# A minibinder against an SprT-like domain

A helical tryptophan, neighboured by histidines and methionines, marked the binding site on the target, an SprT-like domain-containing protein from the Bacteria candidate phyla.

Target sequence: MSDILDPRHEALVAHLFTRACMVLGMPGFELRPLRRRVRGVGKLHSYKLGYTKLGEKRVTVDLYTPRTMKPRKLDAILRVICHEFAHHQAPPRVYRHGFRLVRMAHHPPFWMQYKKNVAALVRDESLGRYFSAPTP

Starting binder, 69 residues: QLTADEAEALLYLFMFHLRLEFGLSKKEFRKIYRKYWKKMAKKYPGMEESDFEHMFVHLLEDAEEEEEQ

This is the structural model for those sequences.
Amino acid sequence: MSDILDPRHEALVAHLFTRACMVLGMPGFELRPLRRRVRGVGKLHSYKLGYTKLGEKRVTVDLYTPRTMKPRKLDAILRVICHEFAHHQAPPRVYRHGFRLVRMAHHPPFWMQYKKNVAALVRDESLGRYFSAPTP
Amino acid sequence: QLTADEAEALLYLFMFHLRLEFGLSKKEFRKIYRKYWKKMAKKYPGMEESDFEHMFVHLLEDAEEEEEQ
Repeated sequence: MSDILDPRHEALVAHLFTRACMVLGMPGFELRPLRRRVRGVGKLHSYKLGYTKLGEKRVTVDLYTPRTMKPRKLDAILRVICHEFAHHQAPPRVYRHGFRLVRMAHHPPFWMQYKKNVAALVRDESLGRYFSAPTP
Repeated sequence: QLTADEAEALLYLFMFHLRLEFGLSKKEFRKIYRKYWKKMAKKYPGMEESDFEHMFVHLLEDAEEEEEQ
């Protein structure tokens, strides 16, 4: 259906993903590159950079920019991976709002876990070099 | 005393409930969220604009999913 636009980029991301799984203690997970046709996404209201399902050991990530289909920066991809792993590490919770119960995927434990994941990758000697240096 | 990460997470939860409680437009909601973000960023160094943009997009997604019920 669609050809791989940048095989070197995708191979590198797959390699970094394997390392990220080791660093974050997520064995058995696979990376699935999001496949899109050249038609692109002109609609902005529901575009997702990545997703995961709690019943599956798989993270789907868009490796290219939405409109120009250029390789996304590696630190941006790694942050998406950290985000999706945080959903497995801090699953959605139900909160009360008035007379109803609401399910919240990005609750406080999720955000704390996400930040912990990013920090772990930044401190890793092989992955940290792909992140921008912190500004003071 | 809260860390910047804790402040961000608690603000997110507060804004999520605020969005569900009031029928604010996306533009009004972003303005209010950014206003509180800036106020807290003065008190908690380490709250960056890029984190705001990231969390805002996801808060919209969370709130929209609940509004559909």

All structures and binding outcomes were computed predictions, not measurements. Each trial changed the best binder so far, called the parent.

## Helix 3 and the target's histidines

Trial 1 put alanine in place of Gly46, leucine in place of Val57 and serine in place of His58, and predicted affinity rose. In helix 3, Ser58 still lay against the target's His106 and Trp111 but no longer reached His83, possibly easing crowding among these rings. Ala46 and Leu57 made no steady contact. All three changes were kept.

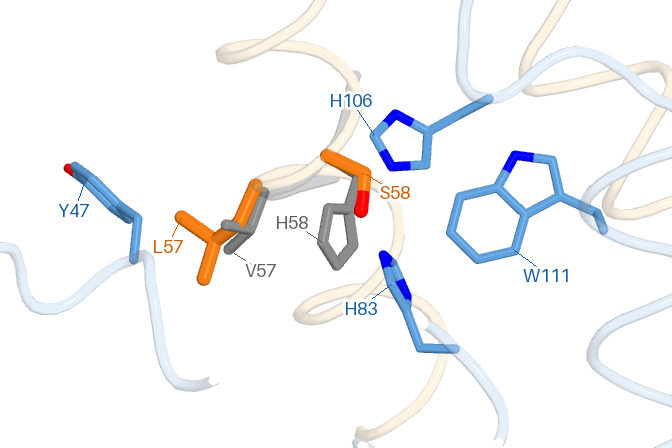
Ser58 and Leu57 near the target's Tyr47, His83, His106 and Trp111, with old side chains gray, new ones orange and target residues blue. Only one of the repeated predictions is pictured each time, with dashes for its possible hydrogen bonds; the discussion ignores those that don't recur across predictions.

With arginine in place of Glu21 and methionine in place of His54, the trial 2 complex was likely looser than the parent's. Arg21 lost the hydrogen bond to the target's His97. Met54 reached the target's Arg79 and Val80 but gave up Trp111 and a hydrogen bond to His83. Either change could have been responsible.

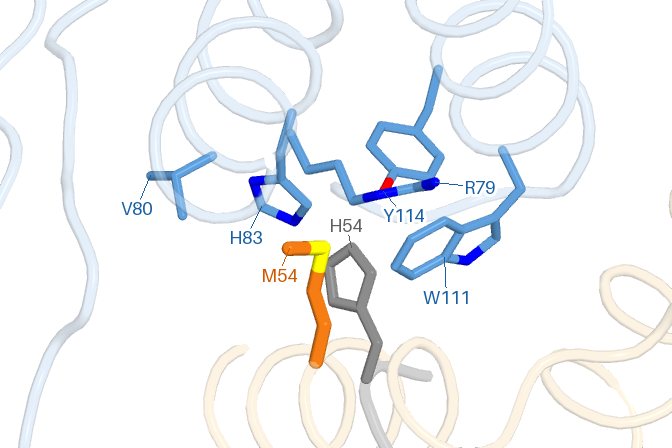
Methionine in place of His54, with the target's Arg79, Val80, His83, Trp111 and Tyr114.

## Helix 1 and the surface around the target's Met104

Trial 3, with threonine in place of Ala9, isoleucine in place of Phe16 and valine in place of Leu57, was predicted to be strongly affinity-reducing. No reliable binding arrangement emerged. Ala9 had rested on the target's Pro108, and Phe16 on Val102 and Met104, where beta-branched replacements may have fitted poorly.

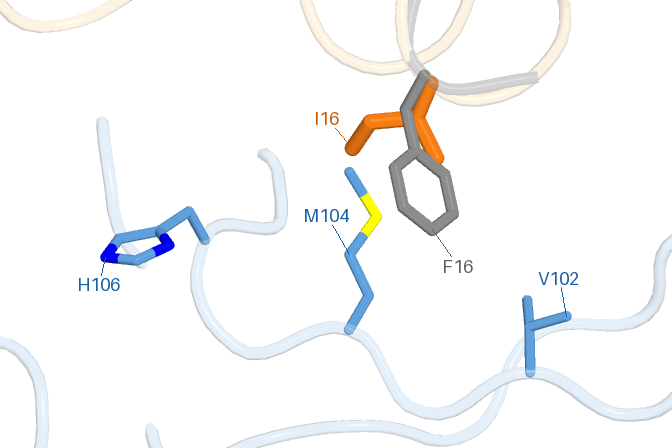
Isoleucine in place of Phe16, overlaid on the parent's pose by the target's Val102, Met104 and His106.

Swapped into the parent in trial 4, glutamine in place of Tyr12 and tyrosine in place of Leu13 severely impaired predicted binding. The binder could not be placed confidently. Both original residues had touched the target's Met104, and this nonpolar patch perhaps suited neither a polar amide nor a bulkier ring at position 13.

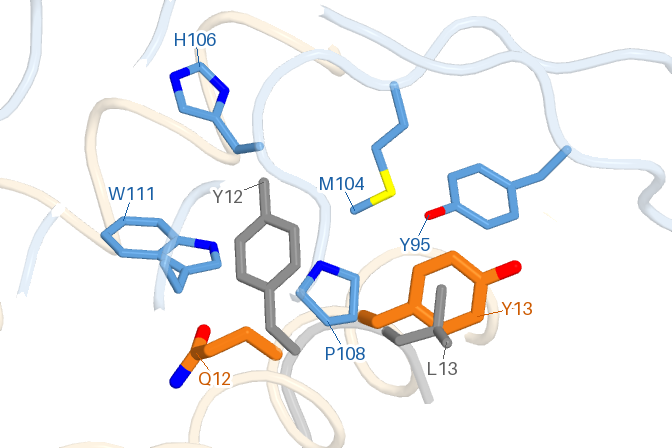
Gln12 and Tyr13 with the target's Met104, His106, Pro108 and Trp111.

## The start of helix 3

After trial 5 put glutamate in place of Ser50 and isoleucine in place of His54, the binder was predicted to hold the target more tightly. Both new residues met the target's Arg79, and Ile54 also lay against His83. The binder's Glu48 and Asp51 gained salt bridges to Arg79, so an acidic cluster beside a compact hydrophobic group plausibly suited this arginine. Both changes were carried forward.

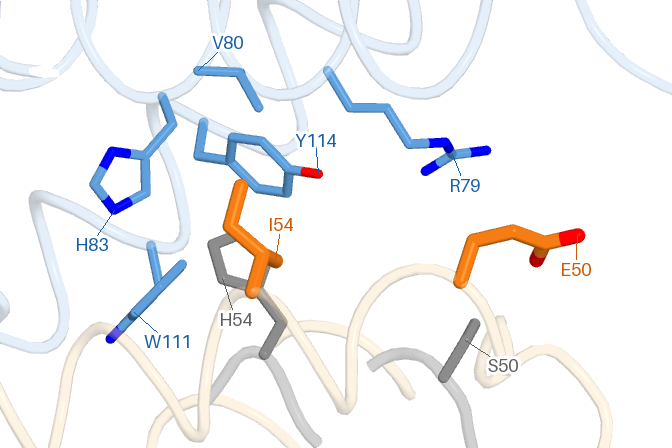
Glu50 and Ile54 with the target's Arg79, Val80, His83, Trp111 and Tyr114.

## Along helix 1 and across to helix 3

In trial 6, phenylalanine in place of both Glu8 and His17 hurt predicted binding. Phe8 exchanged a salt bridge to the target's Lys115 for packing against Trp111 and Lys115. Phe17 lost a hydrogen bond to the target's His97 but added Met104. In this parent, the added packing apparently did not repay the polar losses.

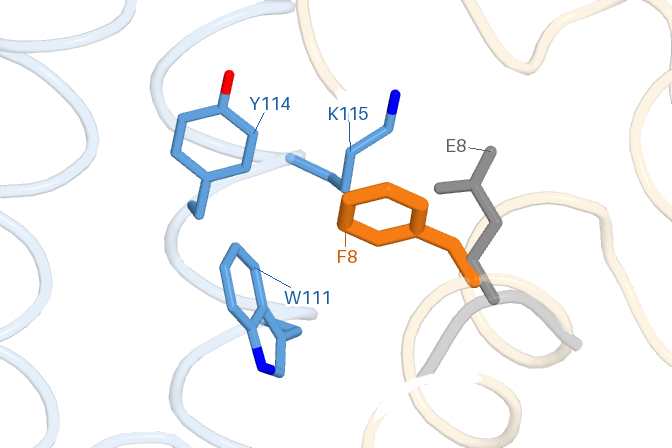
Phenylalanine in place of Glu8, with the target's Trp111, Tyr114 and Lys115.

When trial 7 combined phenylalanine in place of Glu8 with glutamate in place of Leu13, predicted affinity fell sharply. Phe8 sat as before, but Glu13 left the target's Met104 and only grazed Pro108. The binder's Asp5 and Glu6 lost their hold on the target's Met112, suggesting that a charge on this nonpolar face unsettled the helix.

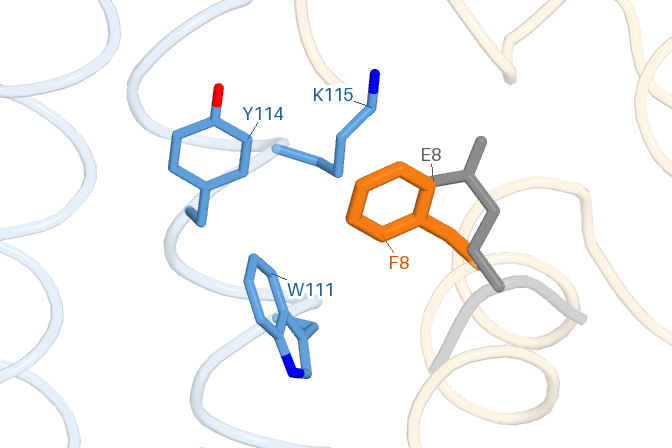
Phenylalanine in place of Glu8, beside the target's Trp111, Tyr114 and Lys115.

The trial 8 complex, bearing valine in place of Phe16, tyrosine in place of His17 and valine in place of Glu66, was likely far looser. Val16 kept the target's Met104 but lost Val102, Tyr17 merely brushed Tyr95 and His97, and Val66 could not form the salt bridge to Arg100. Together, these losses probably weakened the grip on the target's strands.

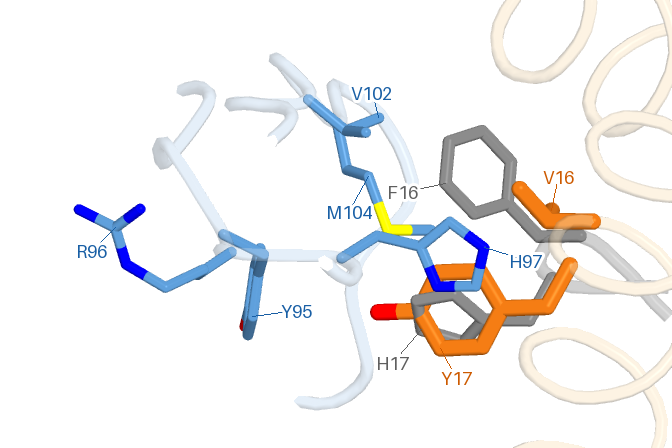
Val16 and Tyr17 with the target's Tyr95, His97, Val102 and Met104.

For trial 9, alanine in place of Leu20, isoleucine in place of Met55 and tyrosine in place of Glu61 were predicted to be strongly affinity-reducing. The complex had no dependable structure. Leu20 had touched the target's His97 and Met55 its Trp111, while Glu61 was marginal, so lost packing was a possible cause.

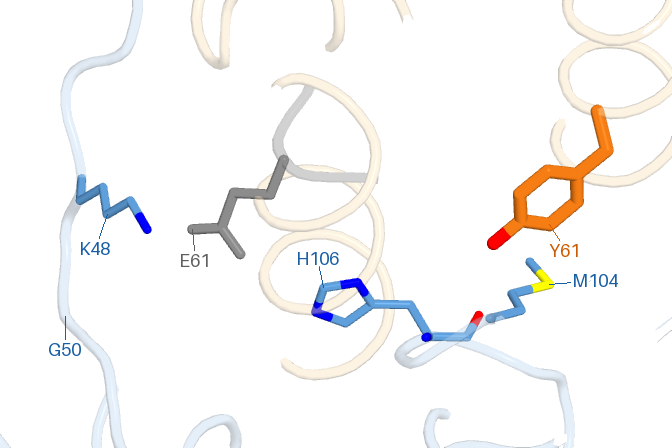
Tyrosine in place of Glu61, overlaid on the parent's pose near the target's Lys48, Gly50 and His106.

## The loop before helix 3

Introduced in trial 10, arginine in place of Lys38, proline in place of Glu48 and phenylalanine in place of Ala63 impaired predicted binding. Positions 38 and 63 made no steady contact before or after. Proline removed the loop's salt bridge to the target's Arg79, the likeliest explanation.

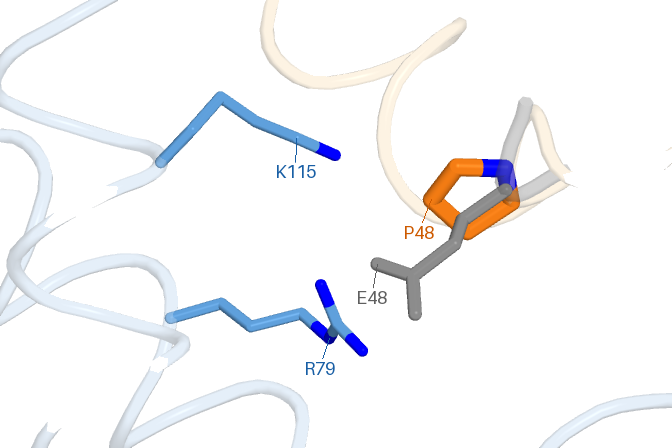
Proline in place of Glu48, with the target's Arg79 and Lys115.

## The face of helix 1 and the end of helix 3

After trial 11 put phenylalanine in place of Glu8 and alanine in place of Glu66, the binder was predicted to hold about as tightly as the parent, which was retained. Phe8 again met the target's Trp111 and Lys115. Ala66 replaced the salt bridge to the target's Arg100 with a backbone hydrogen bond, suggesting that this bridge was dispensable.

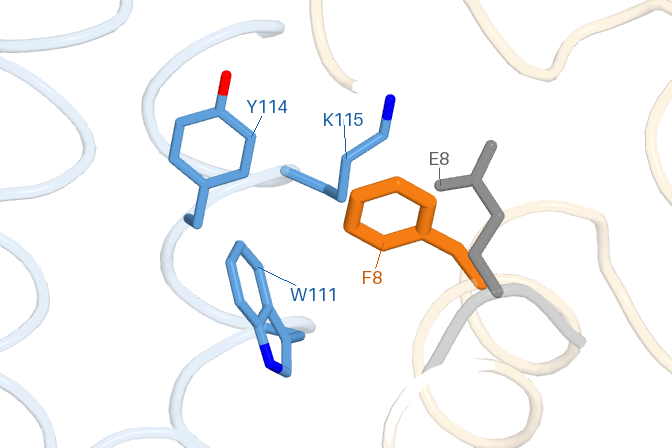
Phenylalanine in place of Glu8, near the target's Trp111, Tyr114 and Lys115.

In trial 12, asparagine in place of Asp5, lysine in place of Glu8 and alanine in place of Glu50 greatly hurt predicted binding. Positions 5 and 8 lost their salt bridges to the target's Lys115, and Ala50 scarcely reached Arg79. Removing acids while adding a positive charge probably suited this basic surface poorly.

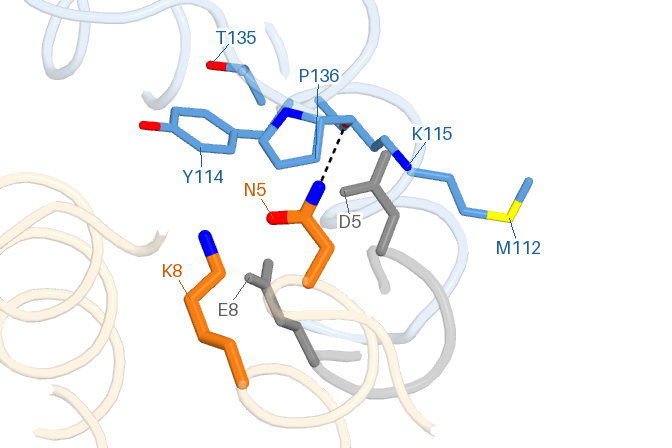
Asn5 and Lys8 with the target's Met112, Lys115 and Pro136.

When trial 13 put glutamate in place of Leu13 and alanine in place of Glu66, predicted affinity dropped steeply. No credible pose remained. Since Ala66 had been tolerated in trial 11, this result and trial 7 both pointed to Glu13, a charge where leucine had covered the target's Met104.

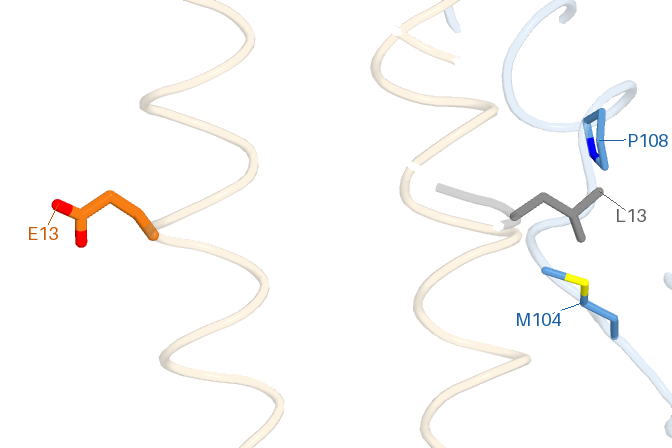
Glutamate in place of Leu13, overlaid on the parent's pose by the target's Met104 and Pro108.

With aspartate in place of Glu6, tryptophan in place of Tyr12 and phenylalanine in place of Glu61, the trial 14 complex was likely much looser. Its arrangement was uncertain. Glu6 had touched the target's Met112, and Tyr12 had sat among Met104, His106 and Trp111, where a larger ring may have lacked room.

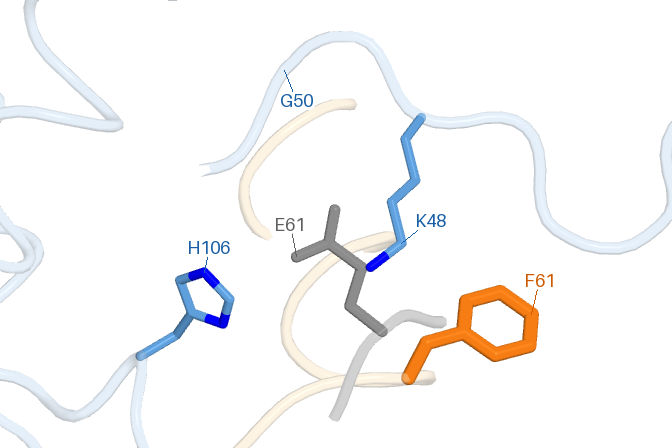
Phenylalanine in place of Glu61, overlaid on the parent's pose near the target's Lys48, Gly50 and His106.

Trial 15, with phenylalanine in place of Glu8, alanine in place of Tyr12 and phenylalanine in place of His17, was predicted to be affinity-enhancing. Ala12 touched only the target's Trp111, Phe8 lay against Trp111, Tyr114 and Lys115, and Phe17 against His97 and Met104. Only Ala12 distinguished this binder from that of trial 6, so it accounted for the reversal, perhaps by letting the helix settle closer. All three changes were kept.

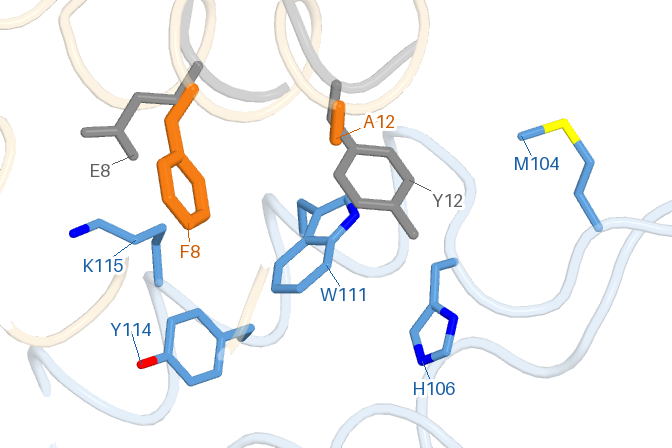
Phe8 and Ala12 with the target's Met104, His106, Trp111, Tyr114 and Lys115.

## In and around the start of helix 3

Swapped in during trial 16, phenylalanine in place of Met47 and lysine in place of Phe52 boosted predicted binding. Neither position steadily touched the target before or after, so direct contacts did not explain the gain, although the backbone of the binder's Ala46 gained a hydrogen bond to the target's Lys115. Both changes were carried forward.

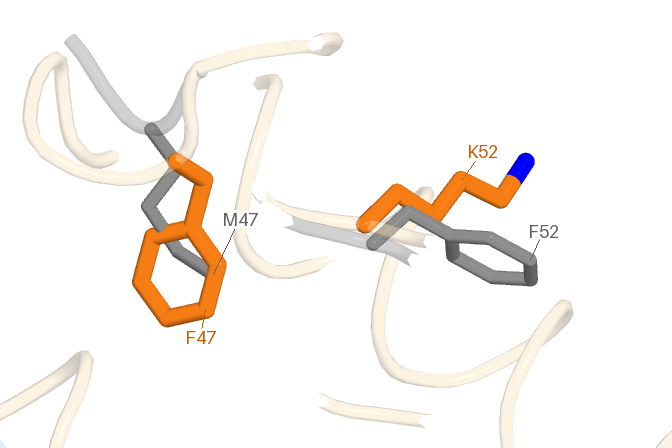
Phenylalanine in place of Met47 and lysine in place of Phe52, with no target residue close enough to be drawn.

After trial 17 put glutamate in place of both Phe8 and Ile54, the binder was predicted to hold far more loosely. It could not be reliably positioned. Both original side chains had lain against the target's Trp111, and charged replacements were probably poor partners for its ring.

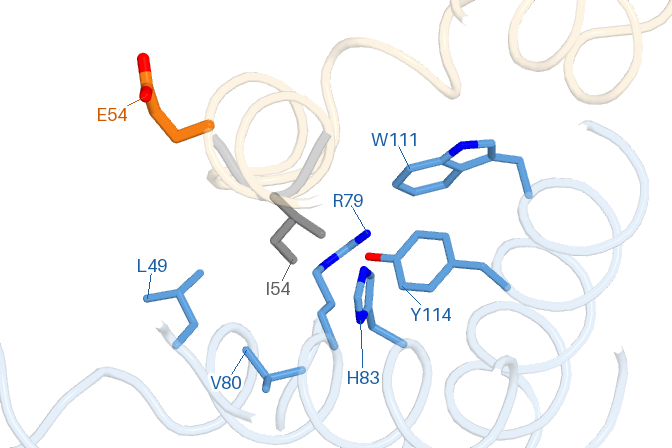
Glutamate in place of Ile54, overlaid on the parent's pose by the target's Arg79, His83 and Trp111.

In trial 18, alanine in place of Asp5, lysine in place of Glu21 and threonine in place of Ile54 hurt predicted binding. Ala5 lost contact with the target's Lys115, and Lys21 lost the hydrogen bond to His97. The smaller, more polar Thr54 left the target's Arg79 and only skimmed His83 and Trp111. Any of these losses could have contributed.

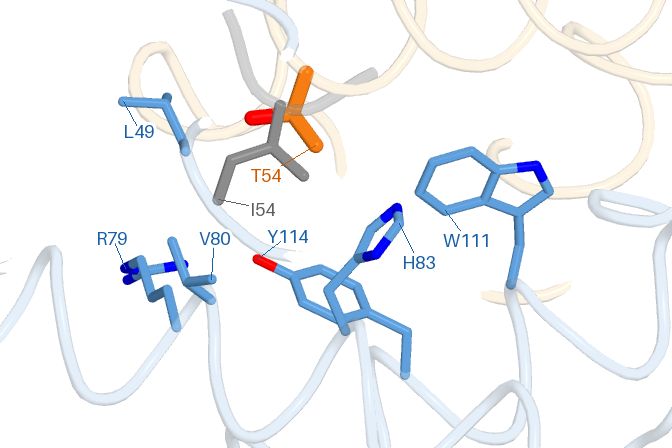
Threonine in place of Ile54, with the target's Arg79, His83 and Trp111.

## The interface as a whole

The best binder came from trial 16 and combined the changes of trials 1, 5, 15 and 16. It was predicted to bind far better than the starting design, with a confidently modelled interface.

Final sequence: QLTADEAFALLALFMFFLRLEFGLSKKEFRKIYRKYWKKMAKKYPAFEEEDKEIMFLSLLEDAEEEEEQ

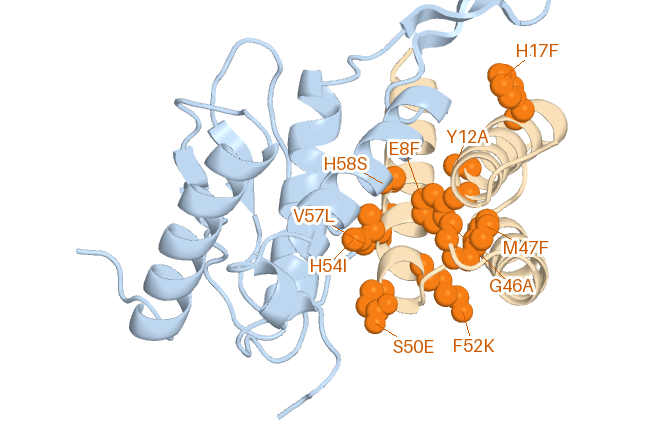
The final complex, with the target pale blue, the binder pale orange and side chains that differ from the start as orange spheres.

The predictions favored nonpolar cover for the target's Trp111, from the binder's Phe8, Ile54 and Met55, with a small alanine at position 12 alongside Phe8 and Phe17. Along the target's Pro108, Met104, Val102 and His97, they favored the binder's Ala9, Leu13, Phe16 and Phe17. Binder acids at positions 48, 50 and 51 suited the target's Arg79 and Lys115, while Glu21, Ser58 and Asp62 supplied hydrogen bonds to the target's His97, His83 and His106, respectively.

The predictions disfavored binders with a charge at position 13 or 54, a basic residue at 8 or 21, glutamine or tryptophan at 12, or a smaller, branched side chain at 16. These changes all came in combination with others, so their individual costs remained inferences.